Mutating a minibinder against a bacterial (p)ppGpp synthase/HD superfamily hydrolase

The target sequence, possibly one domain of the protein: MIVETAKAIARKYHQGQADKARVDYFSGHLTAVASQFHDNELAKAIAYLHDIIEDCDIAPKQLESELMAGGITEQKASTISRVVQLLTKPDVDYFAYLETVKADPLAKVVKLADLTHNMDRSRLNSVSEKDEMRLAKYAKAYAFLTDRHNNPQPTP

The starting minibinder: MVEILYKKTFPAESSGKEILFAQFRFKGKRYMVVIILDDPDYEAYFINASDLSKEERREILKEILQ

Folding the sequences together gives this model.
């Protein structure tokens, strides 16, 4: 129920969107990230929705309303919308953003699934220098999020 | 037997450590690992690899790190 509602919303808002490899964004990236979750329905729903505020010009309150219209309780709809908002990159430096994500268990596991898909080189047609730069960023982010020491980034 | 599908070391930033990323196949399944290099030490973060034992991870790292 929760996952089916989130999936339908994501399909609607991302309709016609493609990634850099011209693969349909919903059936490609979003489905690949969501498929990493089996028993955690909230995380799976968030995975389908994790780019919707970034990419689709939908406000967090509107997302909340659409989730509730699909039968999701107000509490769960609020949780989903809040975590999707956390996963929406703010206008701050990247590692400050990652500190916020690391502190939220749902945001963290969804971001790790997102990074896992982004690092999977088998889905790229070719590997450019820009692709390798992005890979370095993803790998560093993955290591930071999985580090059990809550230490800040080393300073120069 | 470890089949390395992709392996790249990214150079250190001014204050950072080198990072090795590898994709590999082991016993018919594809895996990824992120390794923070801090010579002579390292810290490896295997991705979605709860099915790999300590001994298997050691064997894999031996192949990836040469």
């Amino acid at each position: 129920m929760i996952v089916e509602t989130a999936k339908a919303i994501a399909r609607k808002y991302h309709q016609g969107q493609a990634d850099k490899a011209r693969v349909d964004y919903f059936s490609g990236h979003l489905t690949a990230v969501a498929s990493q979750f089996h028993d955690n329905e909230l995380a799976k729903a968030i995975a389908y929705l994790h780019d919707i505020i970034e990419d689709c010009d939908i406000a967090p309150k509107q997302l909340e309303s659409e989730l509730m219209a699909g039968g999701i309780t107000e509490q769960k709809a609020s949780t989903i919308s809040r975590v999707v908002q956390l996963l929406t990159k703010p206008d701050v430096d990247y590692f400050a953003y990652l500190e916020t994500v690391k502190a939220d268990p749902l945001a963290k596991v969804v971001k790790l699934a997102d990074l896992t898909h982004n690092m999977d080189r088998s889905r790229l047609n070719s590997v450019s220098e820009k692709d390798e730069m992005r890979l370095a960023k993803y790998a560093k982010a993955y290591a930071f999020l999985t580090d059990r020491h809550n230490n800040p980034q080393p300073t120069p | 037997m470890v089949e390395i599908l992709y392996k790249k070391t990214f150079p250190a930033e001014s204050s950072g450590k080198e990072i090795l990323f590898a994709q590999f196949r082991f016993k018919g399944k594809r895996y990824m690992v992120v390794i923070i290099l801090d010579d002579p030490d390292y810290e490896a973060y295997f991705i979605n690899a709860s099915d790999l034992s300590k001994e298997e991870r050691r064997e894999i790292l031996k192949e990836i790190l040469q």

The site was a largely helical surface of the target, against which the binder laid a four-stranded sheet. Its middle was nonpolar, formed by the target's Met119, Leu135, Ala136, Ala139 and Ala143, with charged Asp120, Glu132 and Lys140 around it. The binder had 66 residues, so any higher number below belongs to the target. All structures and outcomes were computed, with each mutation judged by prediction and none measured. Each round started from the incumbent, the best design up to that point.

The first round changed phenylalanine 10 to arginine in the binder's first strand, where the ring had packed on Glu132, Leu135 and Ala136. This was predicted to be severely damaging, and the complex could no longer be placed reliably. Despite the nearby glutamate, a charge was probably a poor fit for this mostly nonpolar patch.

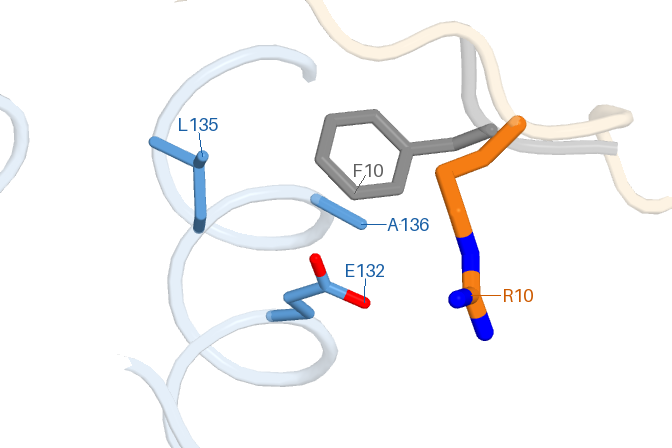
Phenylalanine 10 to arginine, overlaid on the earlier pose by Glu132, Leu135 and Ala136, with the old side chain gray, the new one orange and target residues blue. Dashes in these pictures mark polar contacts in a single prediction; some don't hold up in repeat predictions, and the text doesn't count them.

Next came phenylalanine 21 to methionine with arginine 30 to lysine. Phe21, in the second strand, had rested on Met119 and Leu135, while Arg30, in the third, formed a salt bridge with Asp120. The pair scored below the incumbent. The binder shifted, Met21 kept only Leu135, and Lys30 found no stable partner. Either loss could have been responsible.

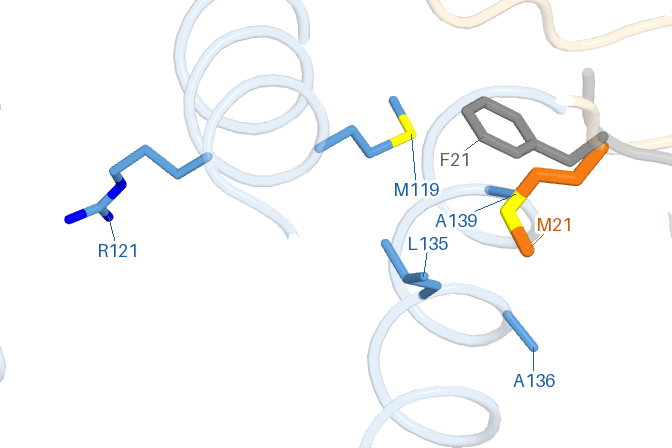
Phenylalanine 21 to methionine, with Met119, Leu135 and Ala139.

Round three took methionine 32 to isoleucine, replacing a third-strand side chain that spanned Thr116, Met119 and Asp120. It was expected to hurt. In an altered pose, Ile32 touched only Asp120, suggesting that a shorter, branched residue lacked methionine's reach.

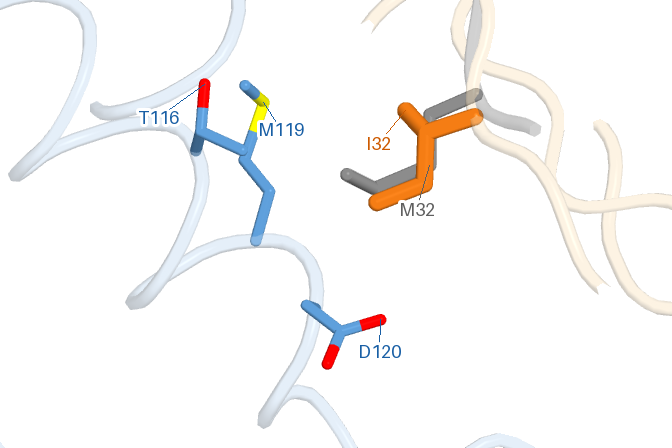
Methionine 32 to isoleucine, with Thr116, Met119 and Asp120.

In the fourth strand, tyrosine 45 had lain against Ala143 and Thr146, and round four changed it to leucine. This was predicted to be tolerated but offered no gain, so tyrosine stayed. The binder moved, and Leu45 kept both contacts while adding Tyr142. An aromatic ring seemed dispensable here.

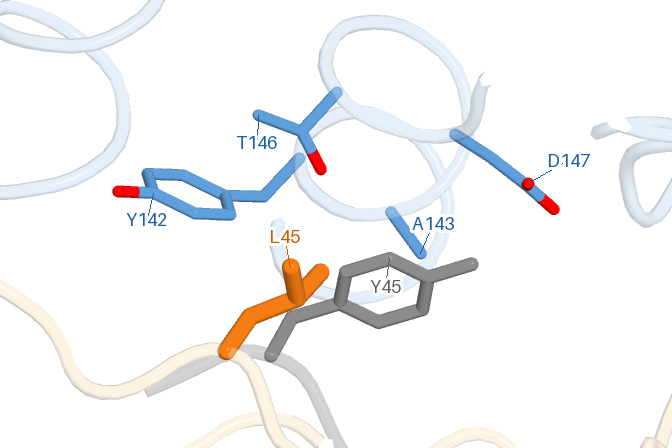
Tyrosine 45 to leucine, with Tyr142, Ala143 and Thr146.

Round five paired methionine 32 to proline with leucine 61 to isoleucine. Met32 covered Thr116, Met119 and Asp120, whereas Leu61, in the binder's helix, had no lasting contact with the target. The variant scored below the incumbent. The pose changed, Pro32 lost Thr116, and Ile61 remained off the interface. Proline is short and disrupts strand hydrogen bonding, which made it the likelier cause, though it was not tested alone.

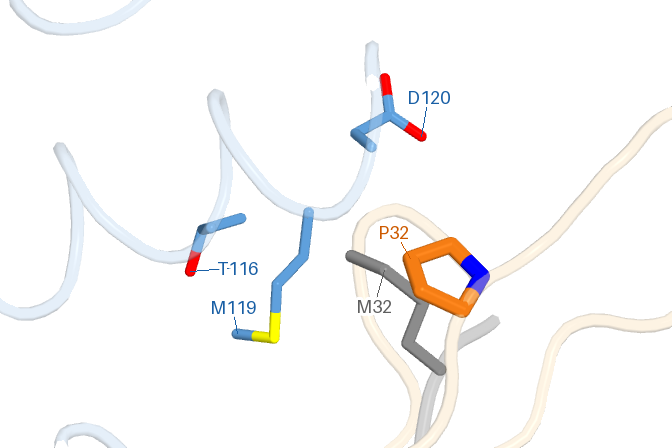
Methionine 32 to proline, with Thr116, Met119 and Asp120.

Isoleucine 19 to tyrosine and valine 34 to glycine followed together. These residues, in the second and third strands, had packed on Lys140 and Ala139 respectively. The combination was expected to hurt badly, and no dependable pose emerged. Tyrosine may have crowded the interface, or glycine may have left a hole and loosened the sheet.

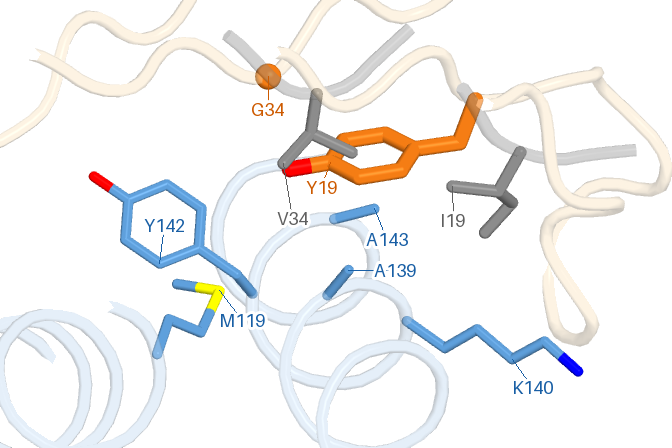
Isoleucine 19 to tyrosine and valine 34 to glycine, with Ala139, Lys140 and Ala143.

Round seven combined glutamine 23 to tyrosine with isoleucine 36 to methionine. Gln23, in the second strand, had hydrogen-bonded to Asp120 and the Arg121 backbone, and Ile36, in the third, had sat on Ala143. The prediction was that the pair would be damaging. With the binder displaced, Tyr23 packed against Arg123 and hydrogen-bonded to it, while Met36 only grazed Ala143. The new contacts apparently did not repay the old ones.

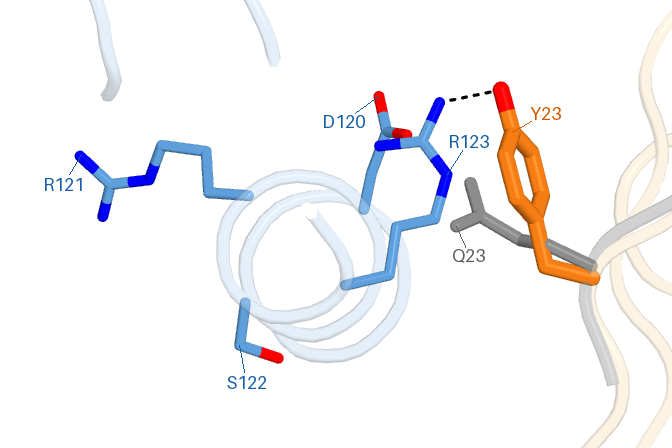
Glutamine 23 to tyrosine, with Asp120, Arg121 and Arg123.

Round eight changed phenylalanine 10 to tyrosine, adding a hydroxyl to the ring that lay on Glu132, Leu135 and Ala136. It scored above the incumbent and replaced it. Tyr10 sat over Ala136 and Ala139, and elsewhere the binder's Ile19 gained Ala143 and Phe21 gained Ala139, although some other contacts lapsed. No hydrogen bond from the hydroxyl to the target appeared, so the benefit may have come from repacking over the alanines.

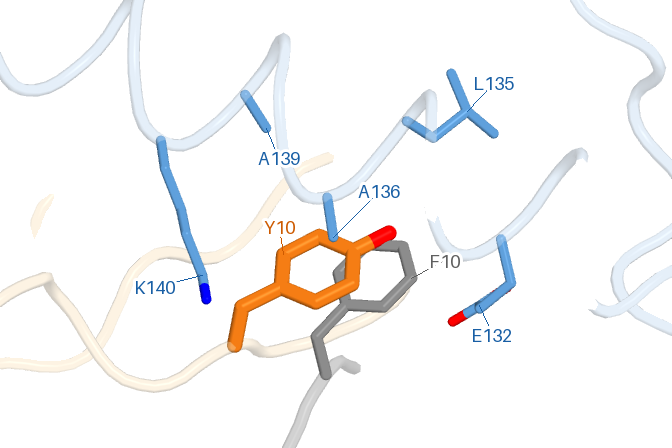
Phenylalanine 10 to tyrosine, with Glu132, Leu135, Ala136 and Ala139.

Tyrosine 10 to methionine was then tried with serine 14 to tyrosine. Tyr10 had covered Ala136 and Ala139, while Ser14, in the loop after the first strand, had no consistent partner. The pair was predicted to be advantageous, and both were carried forward. Met10 kept the alanines and added Lys140. Tyr14 packed on Phe95, Ala143, Phe144, Asp147 and Asn150, and hydrogen-bonded to Asp147 and the Ala143 backbone. That new patch was a plausible source of the gain, but Met10 may have shared the credit.

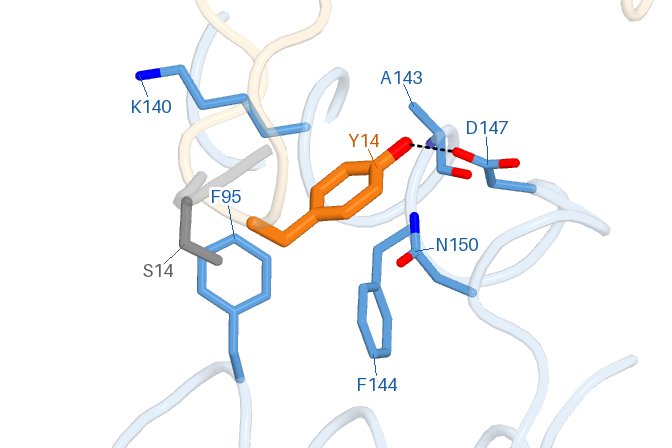
Serine 14 to tyrosine, with Phe95, Ala143, Phe144, Asp147 and Asn150.

Round ten changed leucine 5 to aspartate, at a first-strand position that just brushed Arg123. The result was about level with the incumbent, which was retained. Asp5 formed no persistent contact, even with the arginine, so the position was probably too peripheral to matter.

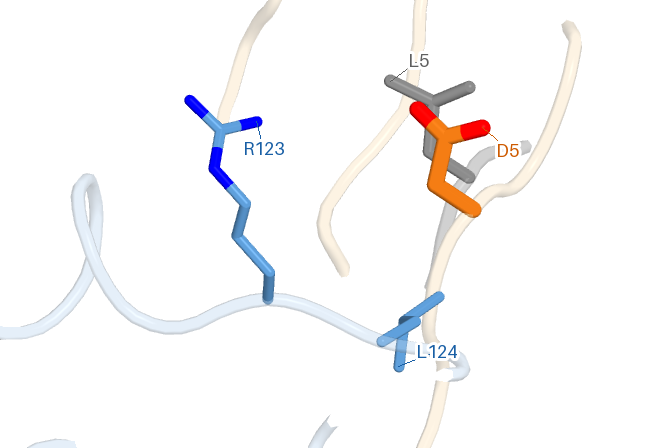
Leucine 5 to aspartate, with Arg123 and Leu124.

Isoleucine 36, now packed on Ala143 and Asp147, became phenylalanine in round eleven. This scored far below the incumbent. Phe36 touched the same residues, but the binder's Tyr14 lost its packing on both and its hydrogen bond to Asp147. The larger ring seemed to compete with Tyr14 for space.

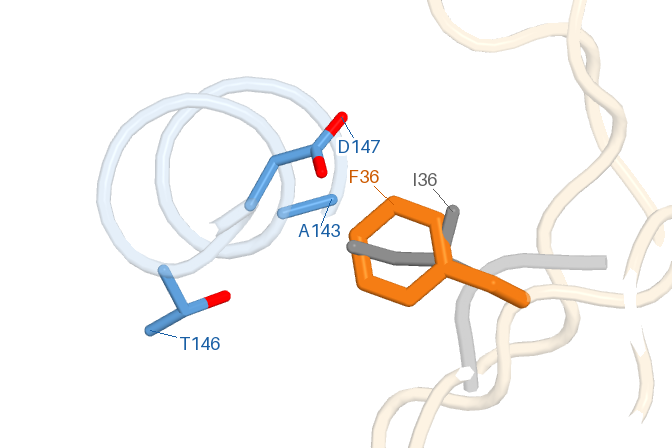
Isoleucine 36 to phenylalanine, with Ala143, Thr146 and Asp147.

Round twelve took isoleucine 19 to glutamate, where the isoleucine lay against Lys140 and Ala143. The mutation was predicted to be highly damaging, leaving the binder's position uncertain. Any attraction to the lysine was presumably outweighed by losing nonpolar packing and putting a polar group in its place.

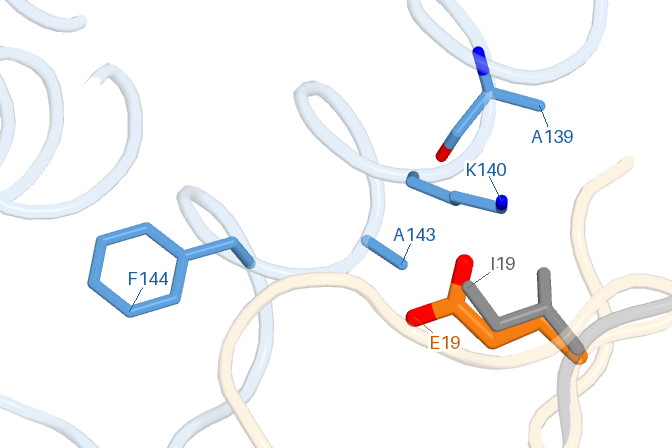
Isoleucine 19 to glutamate, overlaid on the earlier pose, with Ala139, Lys140 and Ala143.

Glutamate 13 to phenylalanine came next, at a loop residue that packed on Lys140 and formed a salt bridge with it. The model predicted it to be tolerated, with no advantage, and glutamate was kept. Phe13 reached Tyr94, Phe95, Leu98, Lys140 and Ala141, but the salt bridge was gone and the binder's Tyr14 lost part of its packing. Gains and losses appeared to cancel.

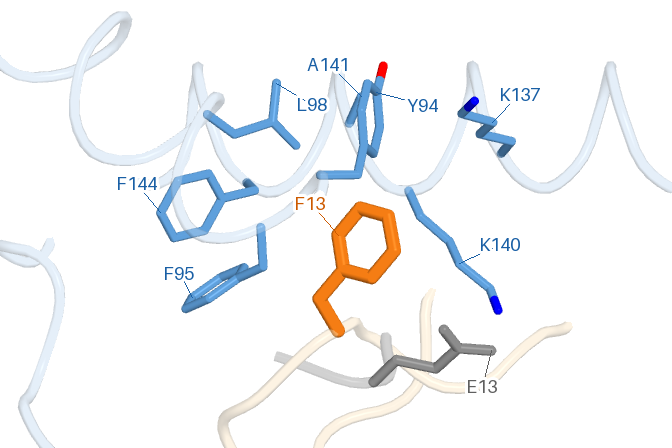
Glutamate 13 to phenylalanine, with Tyr94, Phe95, Leu98, Lys140 and Ala141.

Round fourteen changed isoleucine 19 to glutamine, again replacing the side chain on Lys140 and Ala143. It fell far below the incumbent and gave no trustworthy pose. Since neutral glutamine fared as poorly as glutamate, charge alone could not explain the losses. The position seemed to need a compact hydrophobic residue.

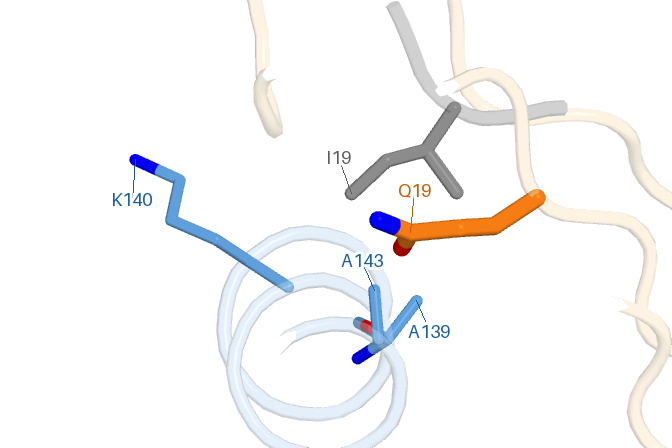
Isoleucine 19 to glutamine, with Ala139, Lys140 and Ala143.

Tyrosine 14 to phenylalanine then removed the hydroxyl from the residue that packed around Phe95 and Phe144 and hydrogen-bonded to Asp147 and the Ala143 backbone. Little change was predicted, and tyrosine remained. Phe14 kept all the packing except Asn150 but made neither hydrogen bond, and the binder's Lys17 lost its salt bridge to Asp147. The ring, it seemed, mattered more than the hydroxyl.

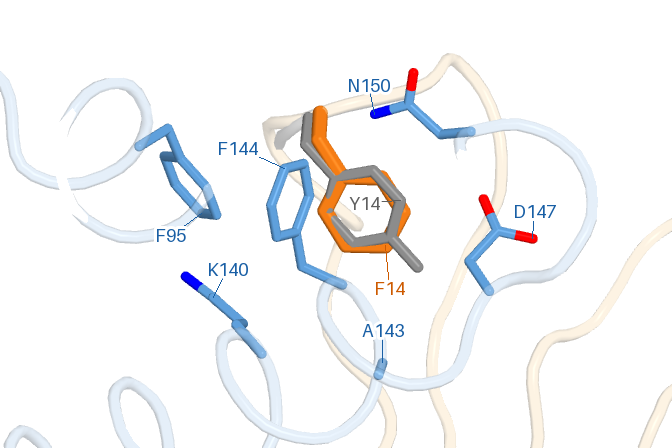
Tyrosine 14 to phenylalanine, with Phe95, Ala143, Phe144 and Asp147.

Round sixteen changed tyrosine 45 to histidine. By then Tyr45 packed on Thr146 and hydrogen-bonded to its backbone. The mutation was expected to help, and this variant became the incumbent. His45 preserved both interactions, while the binder's Glu43 gained packing, a salt bridge and a backbone hydrogen bond with Arg148. The smaller ring may have let that strand settle closer. Size alone was not a full explanation, since leucine had made no difference in an earlier background.

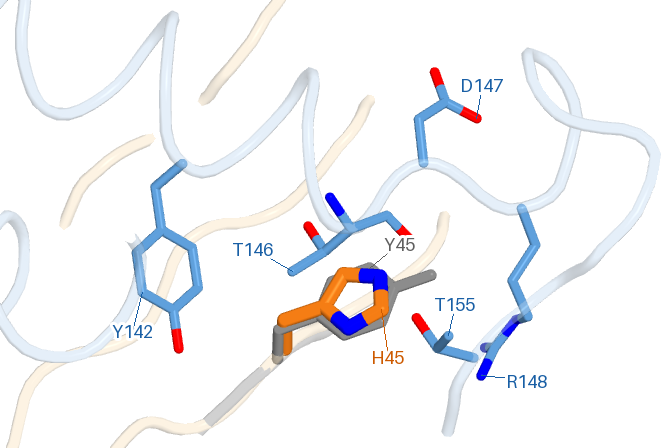
Tyrosine 45 to histidine, with Tyr142, Thr146 and Arg148.

Leucine 5 to phenylalanine was then combined with glutamate 43 to arginine. Leu5 had no regular contact, while Glu43, in the fourth strand, engaged Arg148 and lay near the like-charged Asp147. Together they scored well below the incumbent, a large drop. Phe5 stayed off the target. Arg43 formed a salt bridge with Asp147 but faced Arg148, and the binder's Tyr14 lost its hydrogen bonds. The charge reversal was the more probable cause, although it was not isolated.

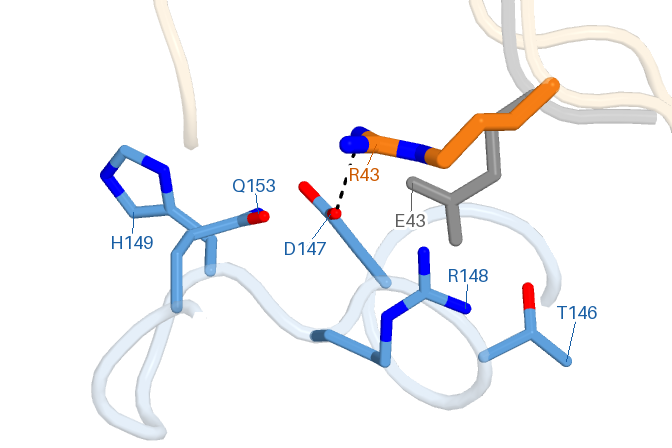
Glutamate 43 to arginine, with Thr146, Asp147 and Arg148.

Round eighteen joined alanine 12 to leucine with isoleucine 36 to alanine. Ala12, in the loop, had only skimmed Lys140, and Ile36 had packed on Ala143 and Asp147. This was expected to hurt severely. Leu12 packed on Lys140, but the binder's Glu13 no longer did, Ala36 fell out of contact, and Tyr14 came away from Ala143. A gap at position 36, crowding in the loop, or both could account for it.

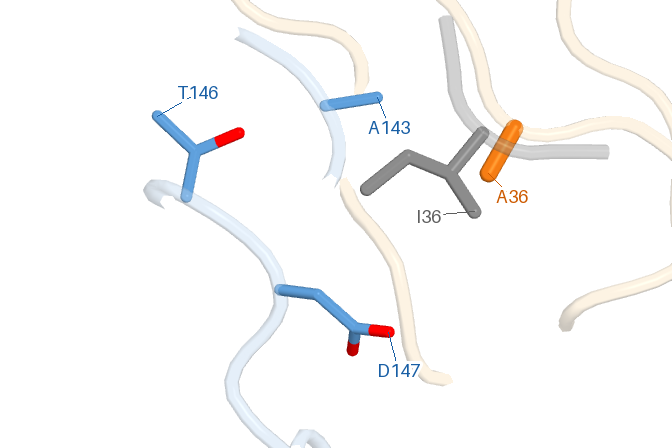
Isoleucine 36 to alanine, with Ala143, Thr146 and Asp147.

The best design overall was that of round sixteen, carrying phenylalanine 10 to methionine, serine 14 to tyrosine and tyrosine 45 to histidine. It scored far above the start, with a confidently predicted interface.

Its sequence: MVEILYKKTMPAEYSGKEILFAQFRFKGKRYMVVIILDDPDYEAHFINASDLSKEERREILKEILQ

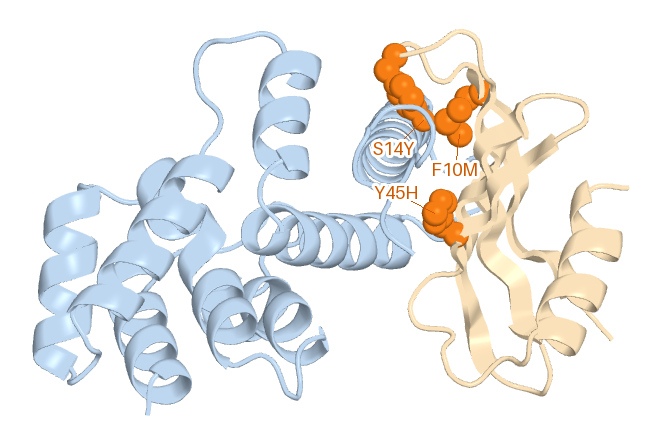
The final complex, with the target pale blue, the binder pale orange and the side chains changed from the start as orange spheres.

The predictions favored a binder that covered the target's alanine-rich helix with well-fitted hydrophobic side chains: isoleucine at 19 and 36, and an uncharged residue such as tyrosine or methionine at 10. They favored long, flexible Met32 across Thr116 and Met119, and an aromatic ring at 14 against Phe95 and Phe144. Phe21 and Val34 completed this core, though neither was changed alone. At the rim, the preferred arrangement had His45 on Thr146, Glu43 facing Arg148 and Arg30 facing Asp120, while positions 5 and 13 allowed some freedom. The predictions argued against arginine at 10, polar residues at 19, shorter side chains at 32 and a bulky ring at 36, and, less certainly, against shrinking 34 or 36 or reversing the charge at 43.